Q: The target is a VOC family protein from Streptomyces: MSILKTYARLYADSVEQALPLLQQLTGSAEPDLRFTDGEVELVGIGDFLLFAGPPEERAKHMHASATVVVADLDDLTETLIAGGAVITEAATPAPTGRYLYARHVGGPEVEYVEWTPDLVQRIISQ

The starting binder is this nanobody: QVQLVESGGGLVQAGGSLRLSCAASGSISGIDNAGWYRQAPGKQRELVAAILIDGLTLYADSVKGRFTLSRDNAKNTVYLQMNSLKPEDTAVYYCNVNAGRNYWGQGTQVTVSS

Here is the predicted structure of the unmutated complex.
Amino acid sequence: MSILKTYARLYADSVEQALPLLQQLTGSAEPDLRFTDGEVELVGIGDFLLFAGPPEERAKHMHASATVVVADLDDLTETLIAGGAVITEAATPAPTGRYLYARHVGGPEVEYVEWTPDLVQRIISQ
Amino acid sequence: QVQLVESGGGLVQAGGSLRLSCAASGSISGIDNAGWYRQAPGKQRELVAAILIDGLTLYADSVKGRFTLSRDNAKNTVYLQMNSLKPEDTAVYYCNVNAGRNYWGQGTQVTVSS
Repeated sequence: MSILKTYARLYADSVEQALPLLQQLTGSAEPDLRFTDGEVELVGIGDFLLFAGPPEERAKHMHASATVVVADLDDLTETLIAGGAVITEAATPAPTGRYLYARHVGGPEVEYVEWTPDLVQRIISQ
Repeated sequence: QVQLVESGGGLVQAGGSLRLSCAASGSISGIDNAGWYRQAPGKQRELVAAILIDGLTLYADSVKGRFTLSRDNAKNTVYLQMNSLKPEDTAVYYCNVNAGRNYWGQGTQVTVSS
């Protein structure tokens, strides 16, 4: 249905190492989203989603090629399945809303995220 | 090892209030992000409210304006103030805390009678 934002996924040892160049490239003084999953910190800045943490922990996130924020995850799921994609991780709650993973025809895996309304307003509608 | 102790659930009439607490104990350097999730019988677990590492607080649309998430960093405790409760808020409520690892509470039952 409606794609609100697509993130390029980046992986680093720490936010401190990676963030300064991303701030320069995007022209953004501050990230618009930060949260943690285990030992991994996730940082949204511009169209980048940075996964920072120990190599073994961040590797758990490296199977997906992109993170795509959508308006309606149920509607997206119908479209994905009709198009031949396979849901590899069913919709799961997270601090920002909920997510799923799907493998597209040909093999690429994508994370699809539906944000809470407040987060949509904060990041998309601004 | 970190343990989460949830309290404050129970039976309440519609329109009433409850305050849930989730205290993190053990060796903990501080809470990065935390939240409350709920699961009604026959339904999937859903996000109720979360507070992110930078302090941003997010709510499910169904509870916004009625529930307030807060935390006391000195006590490593997270609270959910639940006002104007409705029967559809009936569920087991689970605390989640990320502090180097993801930790989950055992769940506390909230039952809202009409």

A: All structures and binding effects described here are computed predictions, not laboratory measurements.

Q: With each chain numbered sequentially, the first design carries I53T and Y59F in CDR2. I53 rests against target R34, while Y59 grazes target T116 and D118. Is the pair positive, negative or null for affinity?

A: Strongly negative, by prediction. No reliable binding pose emerges, so the starting design remains the incumbent. Threonine may offer too little nonpolar surface to R34, but the two mutations cannot be judged separately.

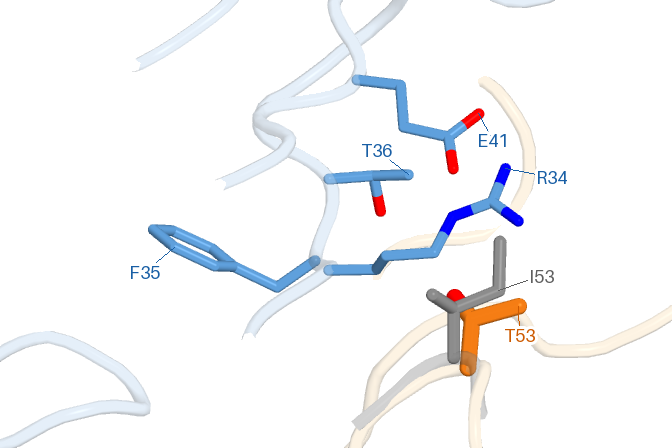
I53T is overlaid on the earlier pose, with the old side chain gray, the new one orange, and target R34, F35, T36 and E41 blue. In every panel, a dashed line is a polar contact in that particular model; the discussion ignores those that don't recur across predictions.

Q: Next come N33T, D54E and L56Y. In CDR1, N33 hydrogen-bonds to the backbone and side chain of target T36. In CDR2, D54 skims target R34 and L56 leans on target R122. Does this design lose or gain affinity?

A: It loses a great deal of predicted affinity and has no clear placement on the target. Disturbing the bonds to T36 is one plausible cause, though the larger CDR2 side chains could also interfere.

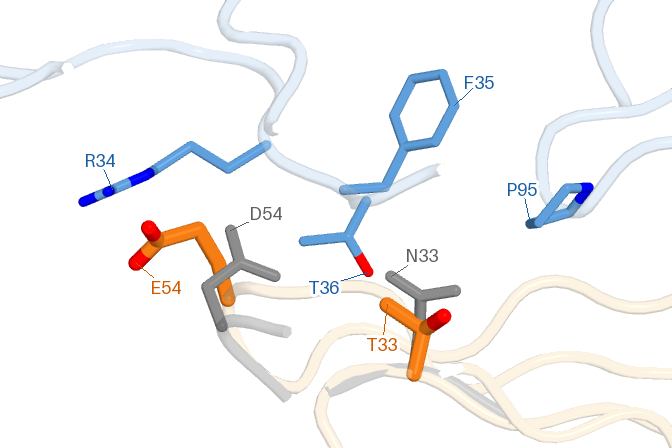
N33T and D54E are overlaid on the earlier pose near target R34, F35, T36 and P95.

Q: Binder D32 lies against target T36, the residue that N33 bonds to. Do D32K and N33M improve complementarity?

A: No, modelled binding worsens sharply, leaving no dependable pose. Methionine cannot reproduce asparagine's side-chain hydrogen bonds, and lysine reverses the charge next door. Either could be responsible.

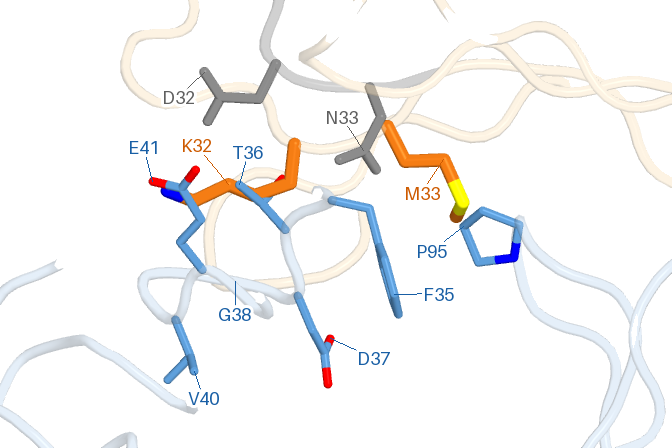
N33M and D32K are superimposed on the earlier pose beside target F35, T36, D37 and G38.

Q: L58 in CDR2 contacts target T96 and L119, and N98 in CDR3 hydrogen-bonds to target T36 and the G38 backbone. Is L58N with N98D harmful or helpful?

A: Helpful, the prediction says, and this design becomes the incumbent. N58 hydrogen-bonds to target T116 and the P95 backbone. D98 keeps its predecessor's bonds and adds one to the backbone of target D37, despite that residue's like charge. Satisfying more polar groups probably helps, though neither mutation can take the credit alone.

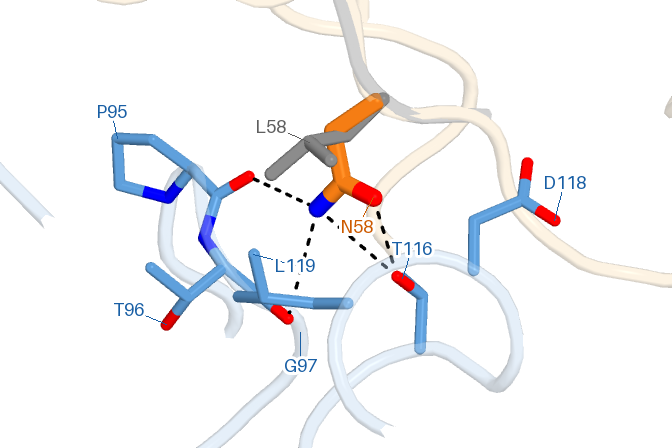
L58N is shown among target P95, T96, T116 and L119.

Q: Binder I53 now touches target R34, F35 and T36, Y59 brushes target T116, and G100 in CDR3 shares a backbone hydrogen bond with target E39. Is a design with I53L, Y59S and G100A worth synthesizing for tighter binding?

A: No, it is expected to bind far worse. Without a credible complex, there are no new contacts to explain why. Removing the aromatic ring at 59 might unsettle CDR2, but that is only one candidate.

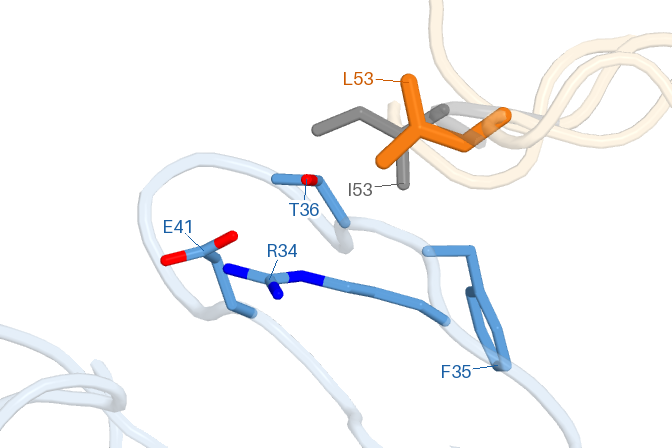
I53L appears beside target R34, F35, T36 and E41.

Q: L52 in CDR2 sits against target F35. How does L52Y rate for affinity: positive, negative or null?

A: Very negative in the prediction, with no settled pose. This mutation acts alone, which suggests that the space beside F35 suits leucine but cannot take a larger ring with a polar tip.

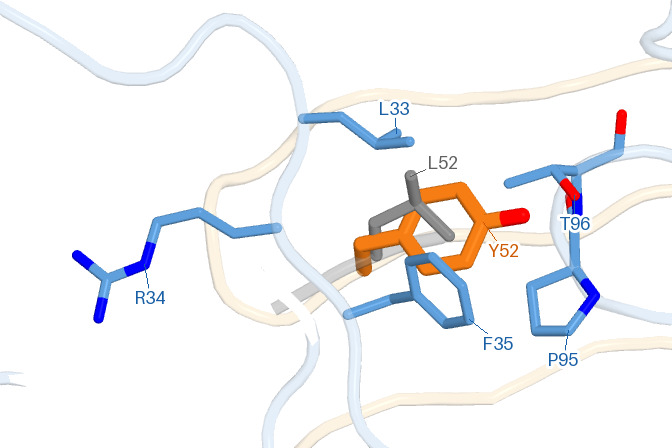
L52Y is laid over the earlier pose near target L33, F35, P95 and T96.

Q: D32N removes a charge from CDR1, where the aspartate touches target T36. Does it lose or gain affinity relative to the incumbent?

A: It gains predicted affinity and is carried forward. N32 still touches T36, and binder D98 stops pressing against target D37, so the contacts offer no clear explanation. A neutral amide may be more comfortable approaching a stretch that includes the target's acidic D37, E39 and E41.

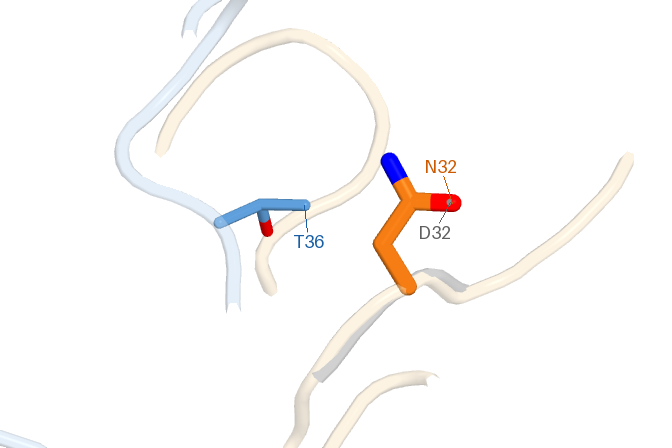
D32N is shown next to target T36.

Q: A34 in CDR1 has no consistent contact with the target. Is A34S harmful or helpful?

A: Neither, as modelled, so the incumbent stays. Serine also makes no lasting contact. Elsewhere, binder L52 reaches target P95 and I53 reaches target F35, while binder D98 eases away from target T36, with no evident net effect.

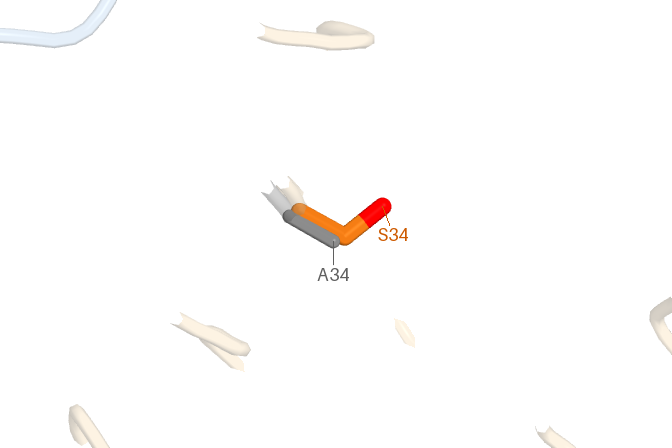
A34S is shown with no target residue near enough to draw.

Q: Binder N33 bonds to target T36, A50 in CDR2 rests on target P95, and N58 bonds to target P95 and T116. Is a design with N33E, A50Q and N58S worth making?

A: No, its predicted binding is much poorer, with no convincing pose. Glutamate brings charge toward an acidic region, glutamine may crowd the proline, and serine may be too short for asparagine's bonds. Their shares of the loss are unknown.

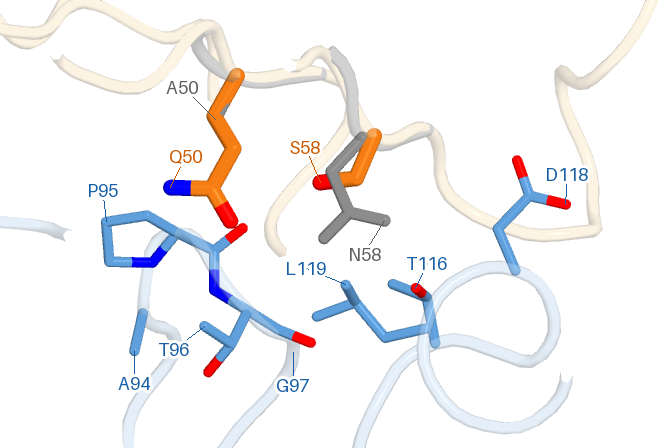
N58S and A50Q are overlaid on the earlier pose near target A94, P95, T96 and T116.

Q: G30 in CDR1 has no steady partner. In CDR2, I53 meets target R34 and T57 just reaches target R122. Do G30S, I53L and T57I improve the fit?

A: No, computed binding is about unchanged, and the incumbent stands. L53 touches target R34 and E41 and forms a backbone hydrogen bond with R34, but binder N33 loses its packing against target T36. S30 stays free and I57 grazes target D118. Leucine thus seems tolerable at 53, pointing suspicion for the earlier loss toward Y59S or G100A.

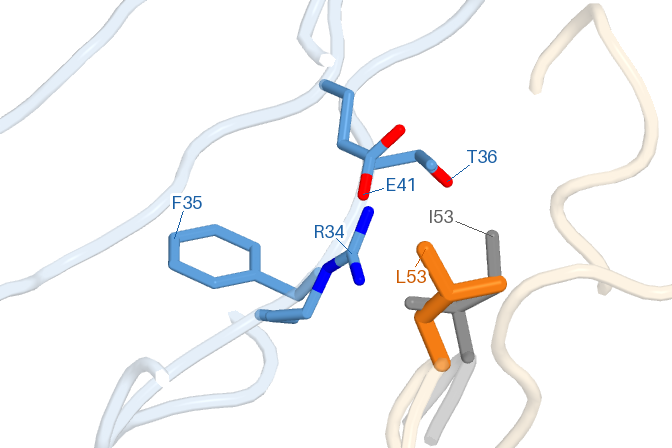
I53L is drawn with target R34, F35, T36 and E41.

Q: N33T now comes alone, replacing the asparagine that bonds to the backbone and side chain of target T36. Is it positive, negative or null?

A: Strongly negative, according to the prediction. This mutation is enough to leave the nanobody without a reliable pose. Threonine is polar too, but its short, branched side chain probably cannot reach the same partners.

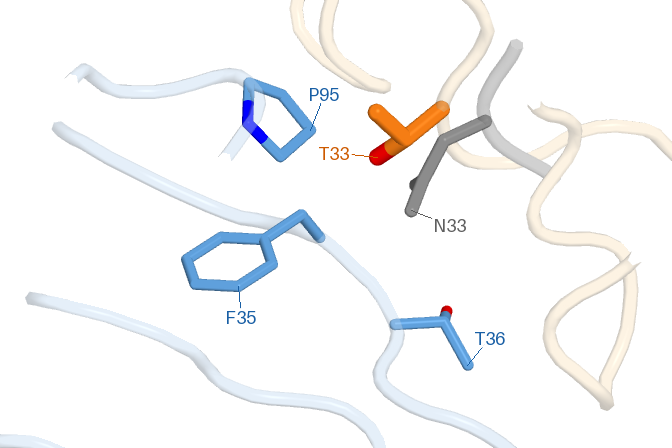
N33T appears near target F35, T36 and P95.

Q: T57R puts a long, positive side chain where the binder's threonine only skims target R122. Does affinity rise or fall?

A: Neither, by prediction, and the mutation is not kept. R57 makes only glancing contact with target D118, without a salt bridge. Binder Y59 gains a backbone hydrogen bond to D118 and L52 meets target P95, but position 57 itself seems peripheral.

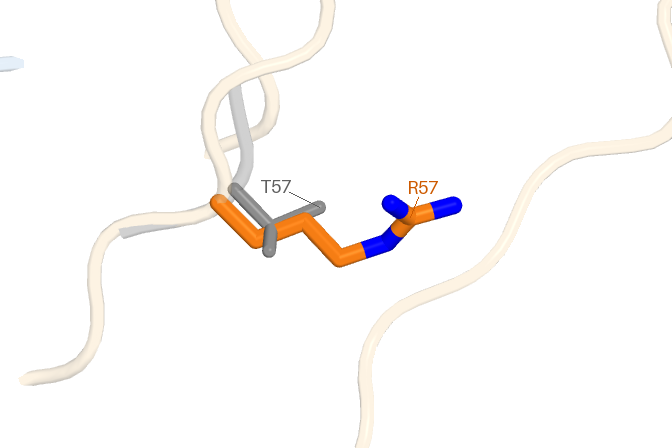
T57R is shown with no target residue close enough to include.

Q: In CDR3, D98 bonds to target T36 and the G38 backbone, while G100 lightly touches target G38 and E39 in this incumbent. Do D98E and G100S improve complementarity?

A: No, predicted binding worsens greatly, and no trustworthy pose remains. Glutamate's extra carbon may push the carboxylate past its partners, although serine could also alter the loop.

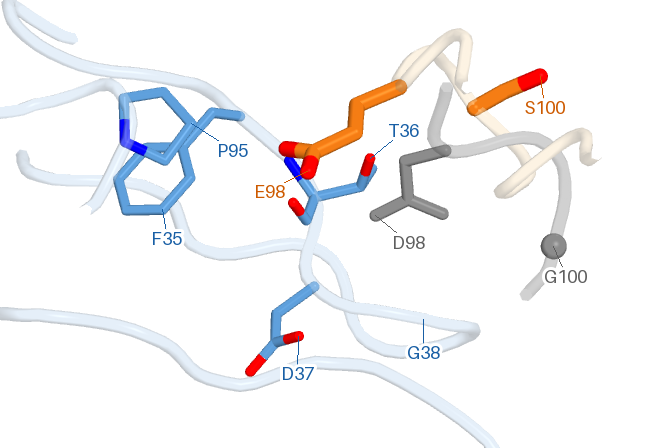
D98E and G100S are shown near target T36, D37 and G38.

Q: Binder G30 and A34 make no regular target contact, and L56 leans on target R122. Is combining G30S, A34S and L56F harmful or helpful?

A: Helpful, as computed, and all three enter the incumbent. F56 spreads across target D118, L119 and R122, while neither serine engages the target. Binder L52, I53 and D54 gain packing, and D98 loses some. The ring's broad face against the target helix is the likeliest cause, since each serine has appeared in a neutral design, but F56 is not tested alone.

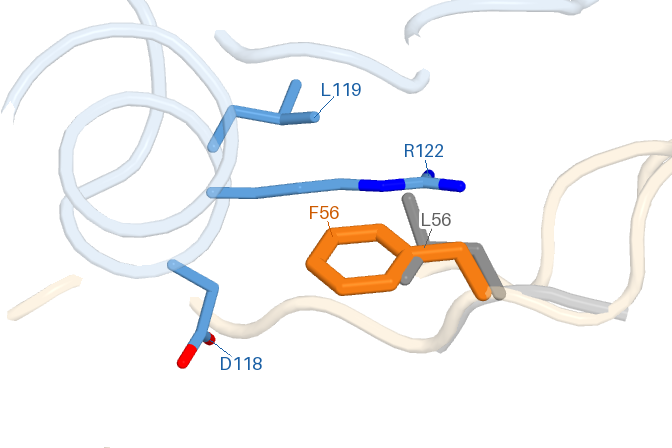
L56F is shown against target D118, L119 and R122.

Q: Binder G100 now has a backbone hydrogen bond with target E39. Is G100Y worth synthesizing if my goal is tighter binding?

A: Probably not; predicted binding looks unchanged, so glycine stays. Y100 gives up that bond and only brushes target G38 and E39, while binder D98 regains packing against target T36. Apparently neither the glycine nor its bond is essential.

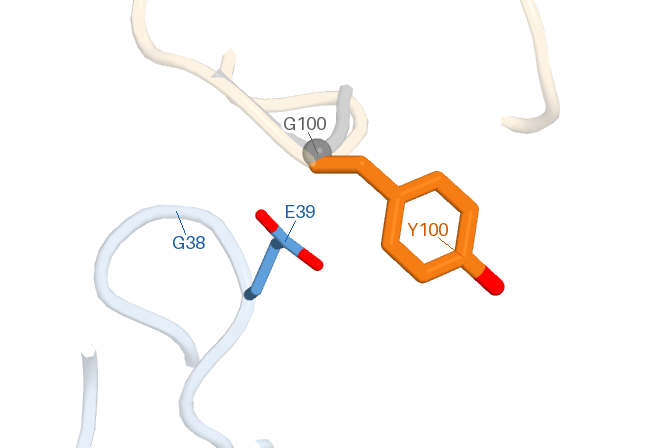
G100Y appears beside target G38 and E39.

Q: Binder N33 bonds to target T36, N58 to target P95 and T116, and the Y59 backbone to target D118. How do N33D, N58H and Y59L rate together?

A: Negative for modelled affinity. D33 and H58 keep the corresponding hydrogen bonds, but L59 loses the one to D118. Binder L47 also parts from target P95, and L52 from target F35. That looser nonpolar packing may explain the decline, though it cannot be traced to one mutation.

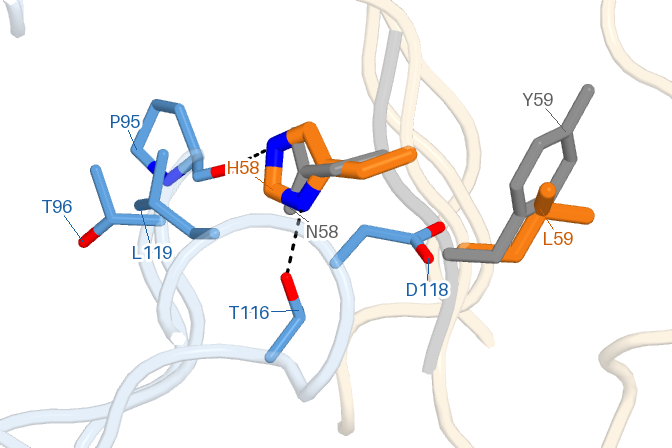
N58H and Y59L are drawn with target P95, T96, T116 and D118.

Q: Binder D54 touches target R34 and forms a salt bridge with target R122, while F56 covers the helix at target D118, L119 and R122. Does D54T with F56M lose or gain affinity?

A: It loses heavily in the prediction, with no well-defined pose. Removing both the negative charge and the flat ring plausibly weakens the hold around R122, but either loss could dominate.

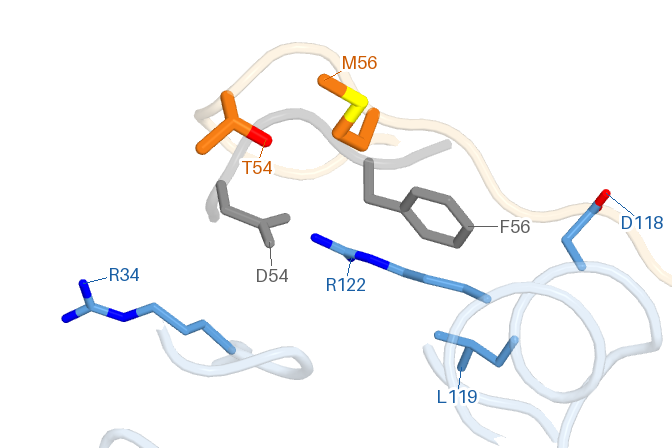
F56M and D54T are superimposed on the earlier pose near target R34, D118, L119 and R122.

Q: Binder N32 and N33 both engage target T36, and G100 bonds to the backbone of target E39. Do N32D, N33Q and G100N improve the interface?

A: No, expected binding worsens. Q33 preserves the bonds to T36, but D32 loses contact, and N100 rests on target G38 without the E39 bond. Binder D98 and N102 also lose hydrogen bonds to target G38 and D37, respectively. A loosened CDR3 and the restored charge at 32 may both contribute.

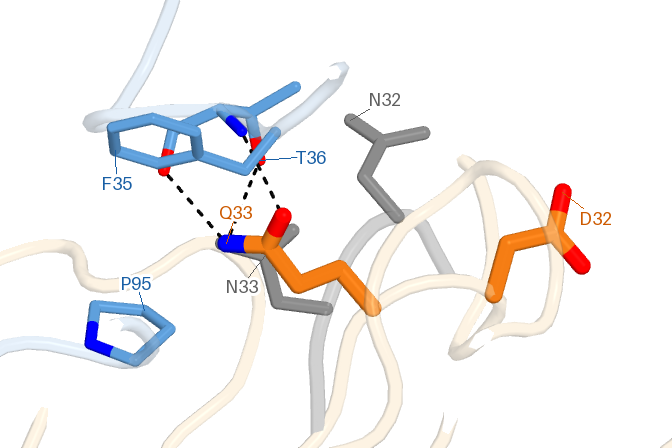
N33Q and N32D appear near target F35, T36 and P95.

Q: Binder N33 bonds to target T36, I53 lies along target R34 to T36, and G100 pairs with target E39. Is the combination of N33D, I53L and G100A harmful or helpful?

A: Harmful, the prediction indicates. D33 keeps the T36 bonds and L53 adds a backbone bond to R34, but A100 has no stable contact. Binder N32, L52 and D54 also lose packing. As in the other design with D33, L52 leaves target F35, hinting that a charge at 33 disturbs its surroundings, though the accompanying mutations leave this uncertain.

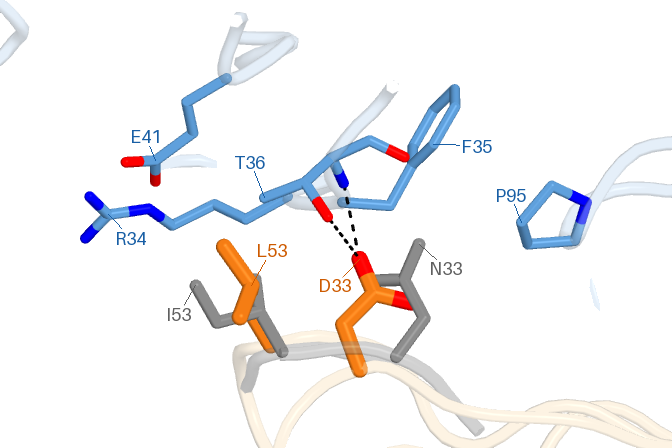
I53L and N33D are shown with target R34, F35, T36 and E41.

Q: Which design is best overall?

A: The incumbent carrying G30S, D32N, A34S, L56F, L58N and N98D. It is predicted to bind far better than the start, with a confidently modelled interface. Its sequence is: QVQLVESGGGLVQAGGSLRLSCAASGSISSINNSGWYRQAPGKQRELVAAILIDGFTNYADSVKGRFTLSRDNAKNTVYLQMNSLKPEDTAVYYCNVDAGRNYWGQGTQVTVSS

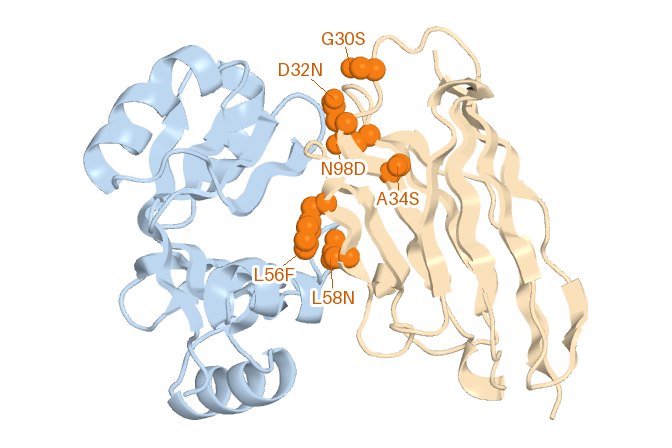
The whole final complex shows the target in pale blue and the binder in pale orange, with side chains that differ from the start as orange spheres.

Q: What does this target want from a binder?

A: Along the target's strand and loop from T36 to E39, the predictions favor compact polar side chains: asparagine at binder positions 32 and 33, with D98 and N102 supplying further hydrogen bonds. Beside target R34 and F35, they favor aliphatic residues, leucine at 52 and isoleucine or leucine at 53.

Around the target's T116 to R122, the favored combination is an acid at binder position 54, phenylalanine at 56 and asparagine at 58. The framework takes part too, with K64 forming a salt bridge to target D118, and Y37, R45 and L47 covering target P93 to P95 alongside CDR2's A50.

Binder positions 30, 34, 57 and 100 appear to tolerate some change. The predictions argue most directly against threonine at 33 and tyrosine at 52, and every design that replaces N33 fares worse. On the weaker evidence of combined mutations, they also discourage enlarging A50, lengthening D98, replacing Y59, or giving up D54 and F56 together.